The target is a glycosyl hydrolase family 36 C-terminal domain-containing protein.

Target sequence: MMGTLGIGSNLNEWSDEWIEQSGEFIGQYKGIRHLVQFGRQFRLTALRHKGVTAVQYSNTEGSDHVLFAFLHSQKLGEPLPRLRLAGLQADKSYLIEELGLSVSGRALMNIGVELPLRGDFDSLVYRIREQV

Starting nanobody, numbered sequentially along the chain: QVQLQESGGGLVQAGGSLRLSCAASGRSVSNIETGWYRQAPGKERELVATISVNGNTKYADSVRGRFTIARDNAKNTVYLQMNSLNPEDTAVYYCNARDPNPETLSVDSYWGQGTQVTVSS

The predicted pose of the binder on its target:
């Protein structure tokens, strides 16, 4: 099990456990630990999908973010979860590194991004950085 | 409009190795997330391994340490090296690509036709 610890209670512990399971713990965690430890936390709700737990950590400037998402249930025929991000700068461009996708903060906050989570217990970690 | 074609499946004895290949067209594998899923009879399709655009990999717990995903950008191909196979690895293995649409922020998903892997005891 991915270490999900009861509904709505230990999202930070779940995030840390998930990072360790990736097999590149030291490298990945070093790159994002300042966000997890010192950043602003946003608990996100997927649009029209109730089987996803999602948390975003962001620096104060809104230039560097990490998104953790975990799919714990999926109904047959249910569309992929879509998440509106928080704490971005609407007029800035961001790169979602794992997707290679460049998109405005306005679009990420207002339209949201569809997450490619399929099947029970799927999870992802996305790094979202402002592009210069 | 990503097309995926798997190859490399077959029959192998327990403890053996196979390498699956997934040739892609329509998009460069360096610009899309690709991966391998498998489905045994009567079971749901489950994740085996993925490789993200930025090179991060993810493995199911059941295959970690035994399977390796890799991509070859020059051949536009993704590989799954499967070592130390056991009968529980018997399944149809599917290549998958996930291609985000920058206009809609939706994710298009593409699947190959599958290749059978059978591990005999």

All structures and binding effects here are computed estimates that experiments would need to confirm.

## Variant 1: N31->L and S106->T

For this binder, N31->L with S106->T is predicted to be binding-neutral, so the starting design remains the current lead. In CDR1, either residue at 31 only grazes target L99. In CDR3, threonine at 106 trades serine's hydrogen bond to target R82 for packing against target E114, apparently an even exchange.

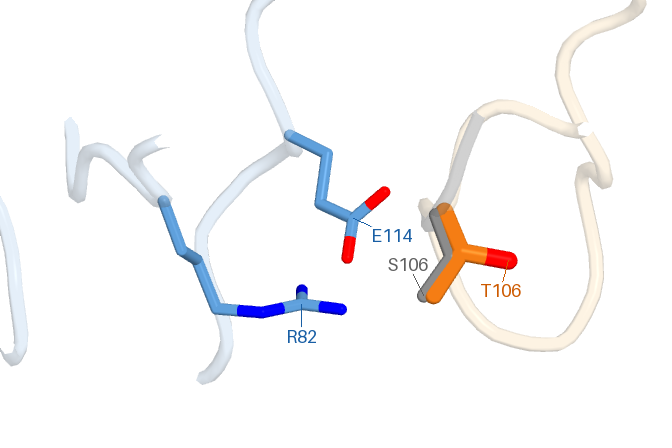
S106->T is shown with the old side chain in gray, the new one in orange, and target R82 and E114 in blue. Only one of the repeated predictions is pictured each time, with dashes for its possible hydrogen bonds; some don't hold up in repeat predictions, and the text doesn't count them.

## Variant 2: N54->R and S106->F

Pairing N54->R with S106->F is expected to impair binding severely. In the current lead, N54 of CDR2 rests against target E97 and E98, and S106 hydrogen-bonds to target R82. The larger replacements may not fit, but the variant has no reliable modelled pose to inspect.

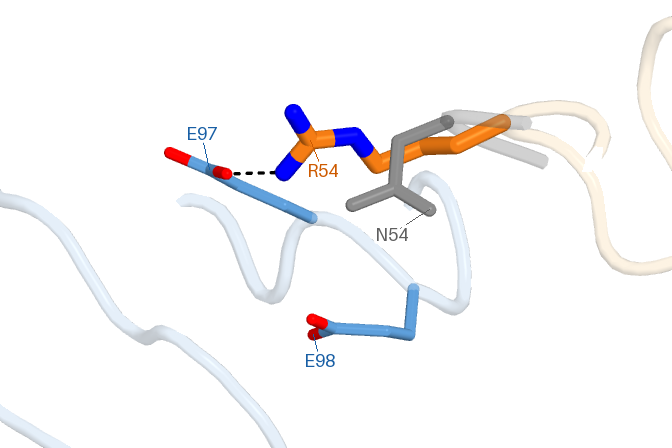
N54->R is shown beside target E97 and E98.

## Variant 3: S52->G and N56->D

The binder bearing S52->G and N56->D in CDR2 is predicted to engage the target far less tightly than the current lead does. S52 lies against target E98, while N56 brushes target Q28 and E98. The variant cannot be placed with confidence. Glycine may loosen the loop, and aspartate may be repelled by target E98.

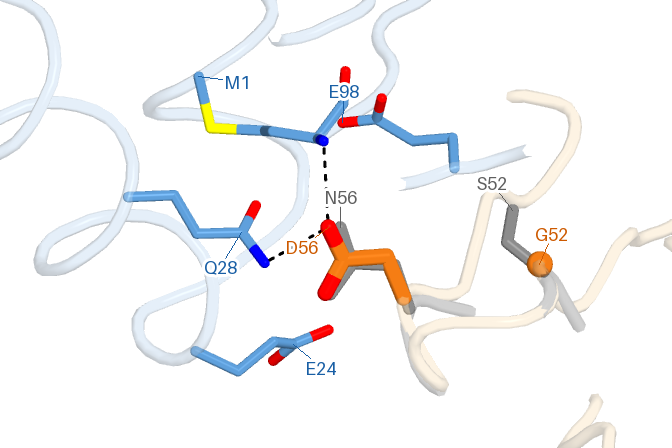
S52->G and N56->D are shown with target M1, E24, Q28 and E98.

## Variant 4: P100->Y and S109->D

P100->Y with S109->D seems to help predicted binding, and both CDR3 mutations are carried forward. Tyrosine keeps proline's contacts with target L99 and L101, reaches target V113, and hydrogen-bonds to the backbone of target E114. Aspartate forms a salt bridge with target R118, where serine had no stable partner. Either gain could outweigh the loss of binder L105's backbone hydrogen bond to target R82.

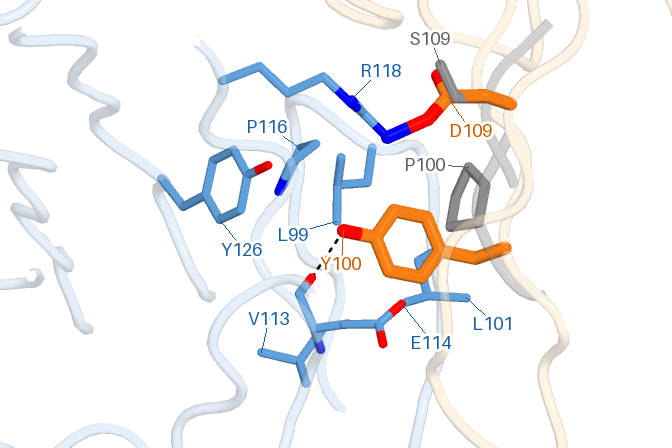
P100->Y and S109->D are shown with target residues including L99, L101, V113, E114 and R118.

## Variant 5: V53->W and N54->T

Consider V53->W with N54->T, which greatly worsens computed binding. V53 nestles against target E98, L99 and G100, and its backbone hydrogen-bonds to that of E98. Tryptophan retains only the L99 contact, suggesting it is too large to sit as valine does. T54 scarcely reaches target E98, and binder S52 loses its packing there.

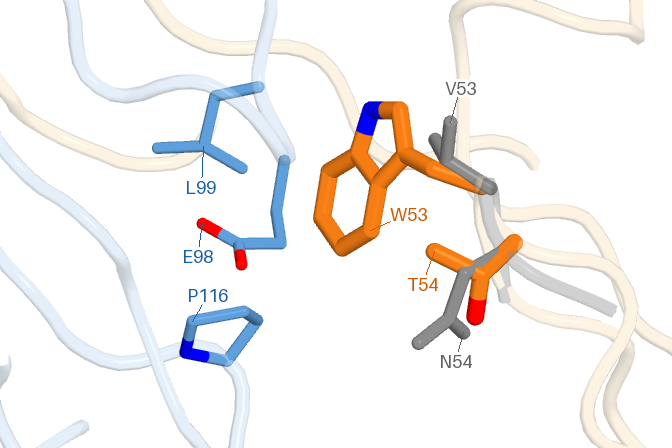
V53->W and N54->T are shown near target E98, L99 and P116, with the old binder laid onto the new pose.

## Variant 6: V53->R and V107->K

Introduced into this binder, V53->R and V107->K are a large predicted setback for binding. Arginine hydrogen-bonds to the backbone of target E97 and E98, but valine's backbone pairing disappears, as does the packing of binder S52 and N54. In CDR3, K107 keeps a backbone hydrogen bond to target E114 but stops packing against it. New hydrogen bonds do not necessarily repay a lost fit.

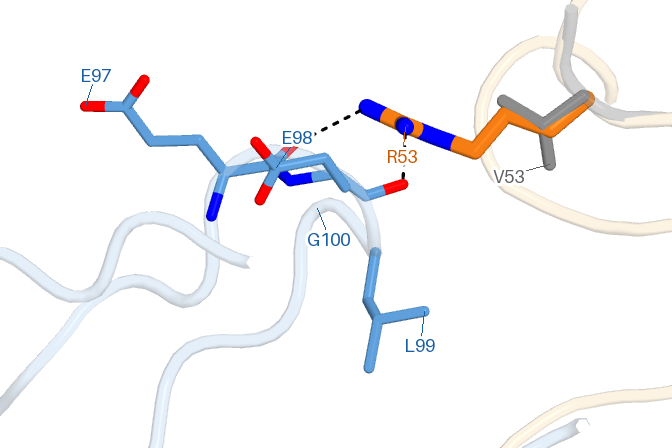
V53->R is shown near target E97 through G100, with the old binder laid onto the new pose.

## Variant 7: E33->W and K58->Y

For this binder, E33->W with K58->Y hinders modelled binding. Position 33 in CDR1 only skims the target with either side chain. K58 in CDR2 forms a salt bridge with target D122 and a hydrogen bond to the backbone of target S123, and tyrosine supplies neither. That loss is a plausible cause, even though binder Y100 gains a hydrogen bond to target Y126.

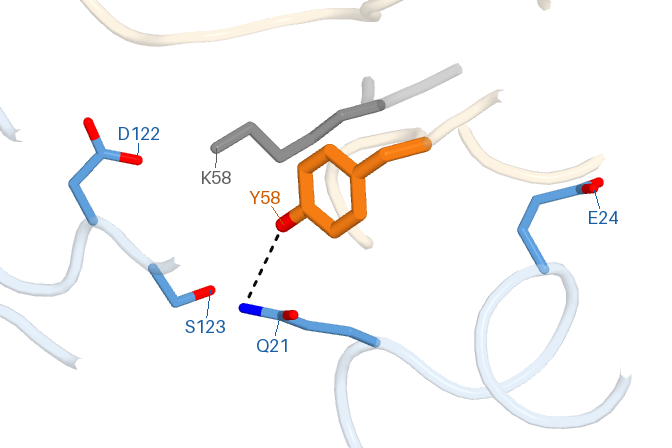
K58->Y is shown with target Q21, E24, D122 and S123.

## Variant 8: T57->K and S106->K

T57->K with S106->K is expected to make little difference to binding, and neither is kept. Position 57 gives up only a glancing contact with target E24. K106 leans on target E114 in place of the hydrogen bond to target R82, while binder L105 and V107 shed some packing. Again, serine's hydrogen bond looks dispensable.

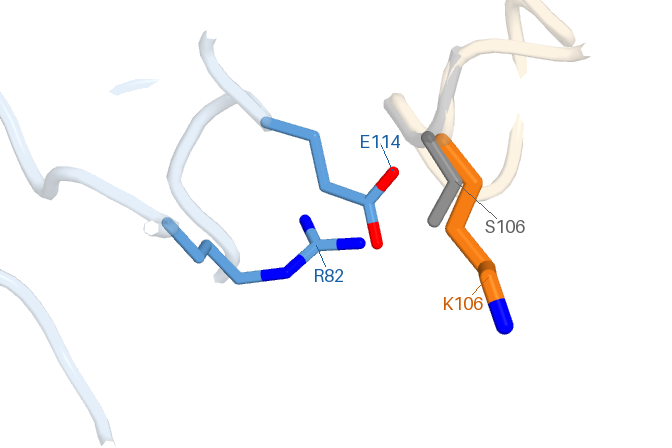
S106->K is shown beside target R82 and E114.

## Variant 9: N54->R and K58->S

The binder bearing N54->R and K58->S is modelled as engaging the target far less tightly than the current lead does. Arginine might seem suited to the acidic target E97 and E98, yet it finds no lasting contact. Serine drops lysine's links to target D122 and S123. Binder S52 and V53 also lose contacts, suggesting that much of CDR2 is unseated.

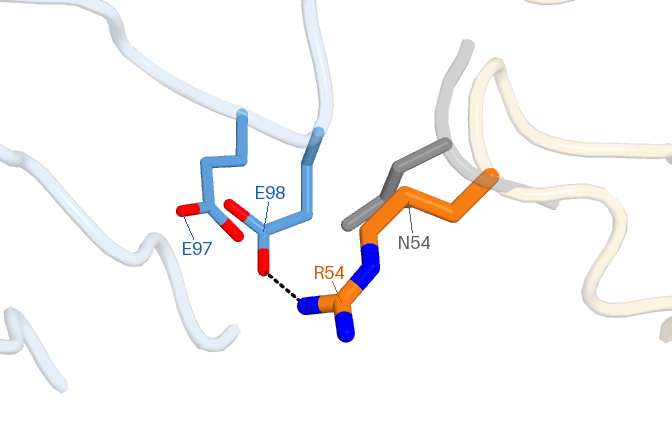
N54->R is shown with target E97 and E98.

## Variant 10: Y100->K and D109->H

Y100->K with D109->H seems to hurt predicted binding badly. Lysine puts a charge where tyrosine meets the hydrophobic target L99, L101 and V113, and histidine removes the negative partner of target R118. Either could be costly, but no dependable pose emerges to support these explanations.

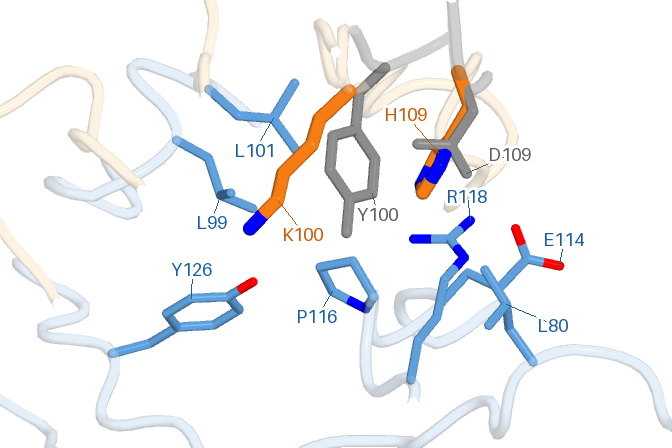
Y100->K and D109->H are laid onto the earlier design's pose, near target residues including L99, L101, E114 and R118.

## Variant 11: D108->T and D109->S

Consider D108->T with D109->S, which improves computed binding and gives the new current lead. Position 108 has no persistent target contact before or after. Position 109 returns to serine, exchanging its salt bridge with target R118 for a hydrogen bond. These contacts do not explain the gain, though they suggest the salt bridge is not essential.

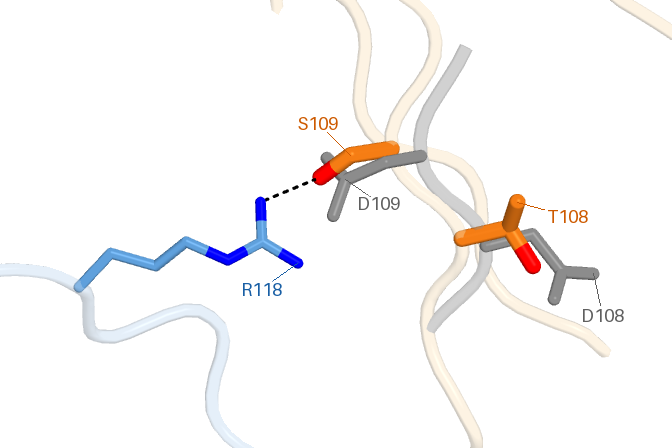
D108->T and D109->S are shown with target R118.

## Variant 12: Y100->I and V107->T

Introduced together, Y100->I and V107->T are a predicted setback for binding. Isoleucine touches target L101 but lacks tyrosine's contacts with target L99, V113 and E114. Threonine resembles valine in size but is more polar, and it keeps the backbone hydrogen bond while losing packing against target E114 and P116. Reduced nonpolar contact at either site could be responsible.

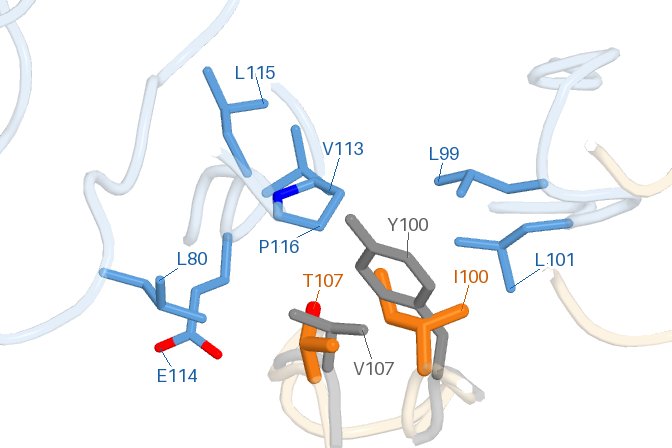
Y100->I and V107->T are shown with target residues including L99, L101, V113, E114 and P116.

## Variant 13: Y59->R and V107->Y

For this binder, Y59->R with V107->Y strongly hinders modelled binding. Y107 adds packing against target L99 and a hydrogen bond to target Y126. However, position 59 in CDR2 loses its packing and backbone hydrogen bond with target E24, and the binder's framework R64 loses its salt bridge to that residue. Together with reduced packing by binder V53 and L105, these losses may outweigh the gains.

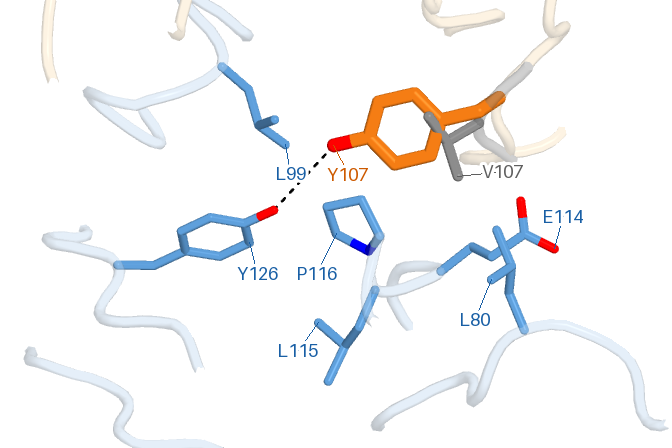
V107->Y is shown with target residues including L99, E114, P116 and Y126.

## Variant 14: L105->Y and S109->W

L105->Y with S109->W is expected to impair binding severely. L105 occupies a hydrophobic patch formed by target V103, A107, G112 and V113, while S109 hydrogen-bonds to target R118. Tyrosine's size and hydroxyl may suit that patch poorly, or tryptophan may crowd its neighbours. The variant's pose is too uncertain to tell.

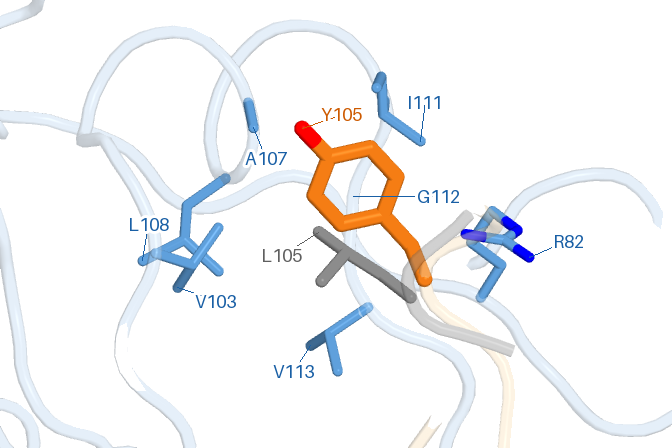
L105->Y is laid onto the earlier design's pose, near target residues including V103, A107, I111 and V113.

## Variant 15: T104->D and S106->T

The binder bearing T104->D and S106->T is predicted to engage the target about as tightly as the current lead, which stays in place. Position 104 hydrogen-bonds to target R82 through its backbone, which aspartate also provides. T106 again swaps the hydrogen bond to target R82 for contact with target E114.

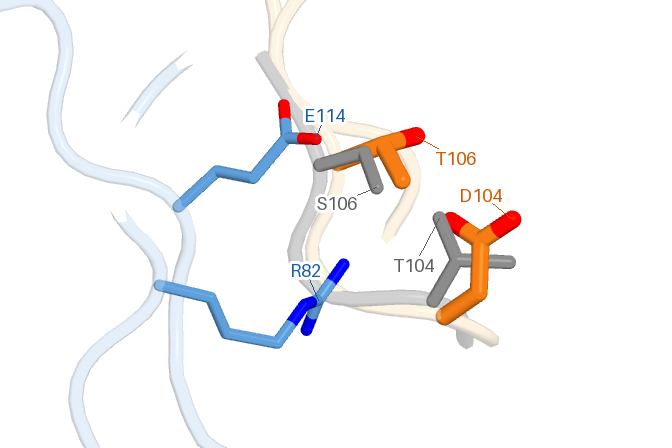
T104->D and S106->T are shown beside target R82 and E114.

## Variant 16: Y59->Q and L105->F

Y59->Q with L105->F seems to hurt computed binding. Phenylalanine stays on the hydrophobic patch and preserves the backbone pairing with target E114, although binder V107 slips off target P116. Glutamine loses tyrosine's hold on target E24. This echoes Y59->R, but neither variant tests position 59 alone.

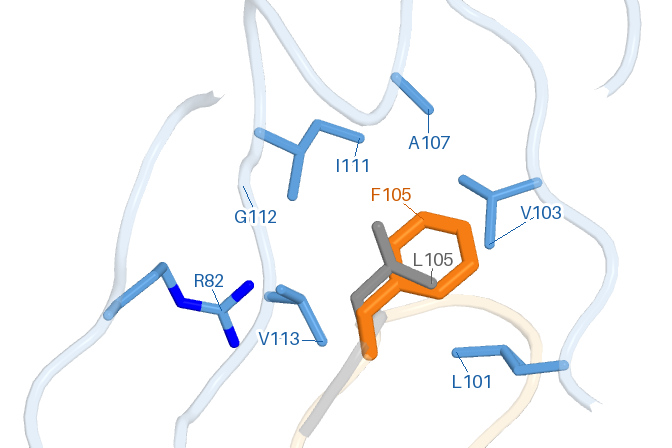
L105->F is shown with target residues including L101, V103, A107, I111 and V113.

## Variant 17: S52->T and V107->F

Consider S52->T with V107->F, which improves predicted binding, so both are kept. Threonine preserves serine's contact with target E98. Phenylalanine retains valine's contacts with target E114 and P116 and reaches target L80, while binder L105 picks up target L108. The extra hydrophobic packing may outweigh hydrogen bonds lost by binder Y59 and R98, though the two mutations' contributions cannot be separated.

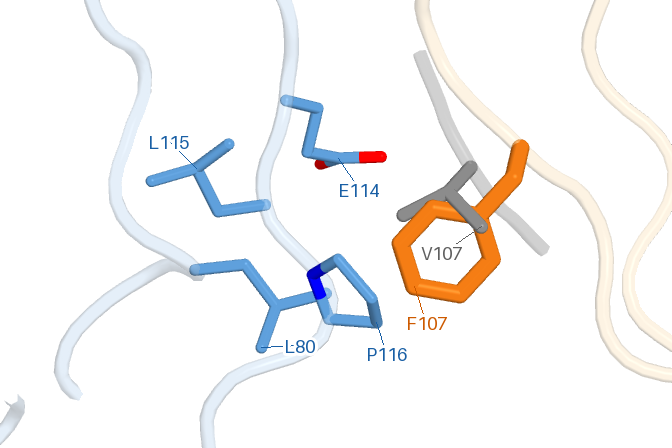
V107->F is shown with target L80, E114, L115 and P116.

## What the predictions favor

Variant 17 is the best design overall and is predicted to bind far better than the start. It carries S52->T, P100->Y, V107->F and D108->T.

Final sequence: QVQLQESGGGLVQAGGSLRLSCAASGRSVSNIETGWYRQAPGKERELVATITVNGNTKYADSVRGRFTIARDNAKNTVYLQMNSLNPEDTAVYYCNARDYNPETLSFTSYWGQGTQVTVSS

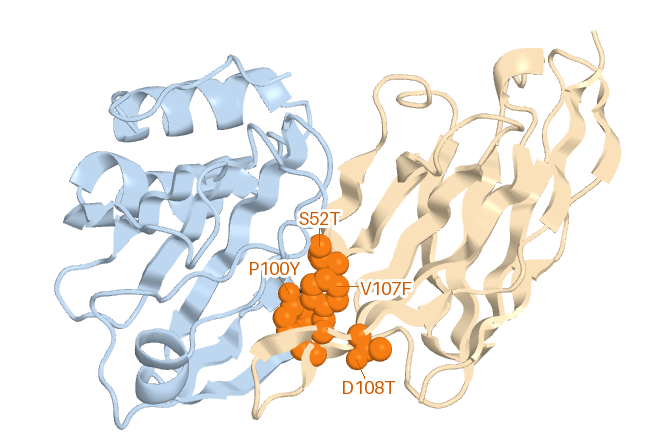
The final complex is shown with the target in pale blue, the binder in pale orange, and side chains that differ from the start as orange spheres.

The predictions favor a CDR3 that covers the target's hydrophobic surface while hydrogen-bonding to target E114. That means tyrosine at 100 against target L99, L101 and V113, leucine at 105 on the patch around target V103 and A107, and a nonpolar residue such as phenylalanine at 107 against target L80 and P116. Binder positions 104 and 106 tolerate the polar replacements tried, and 109 needs no negative charge.

In CDR2, they favor compact residues at 52 to 54, which fit closely against target E97 through G100, and lysine at 58 to pair with target D122. They also favor keeping binder Y59 and the salt bridge from binder R64 to target E24.

Because mutations come in pairs, the warnings are inferences. The predictions argue against bulky residues at binder positions 53 and 54, removing the charge at 58, replacing the ring at 100, and polar or charged side chains at 105 and 107. Extra contacts in one loop may not compensate for loosening the other.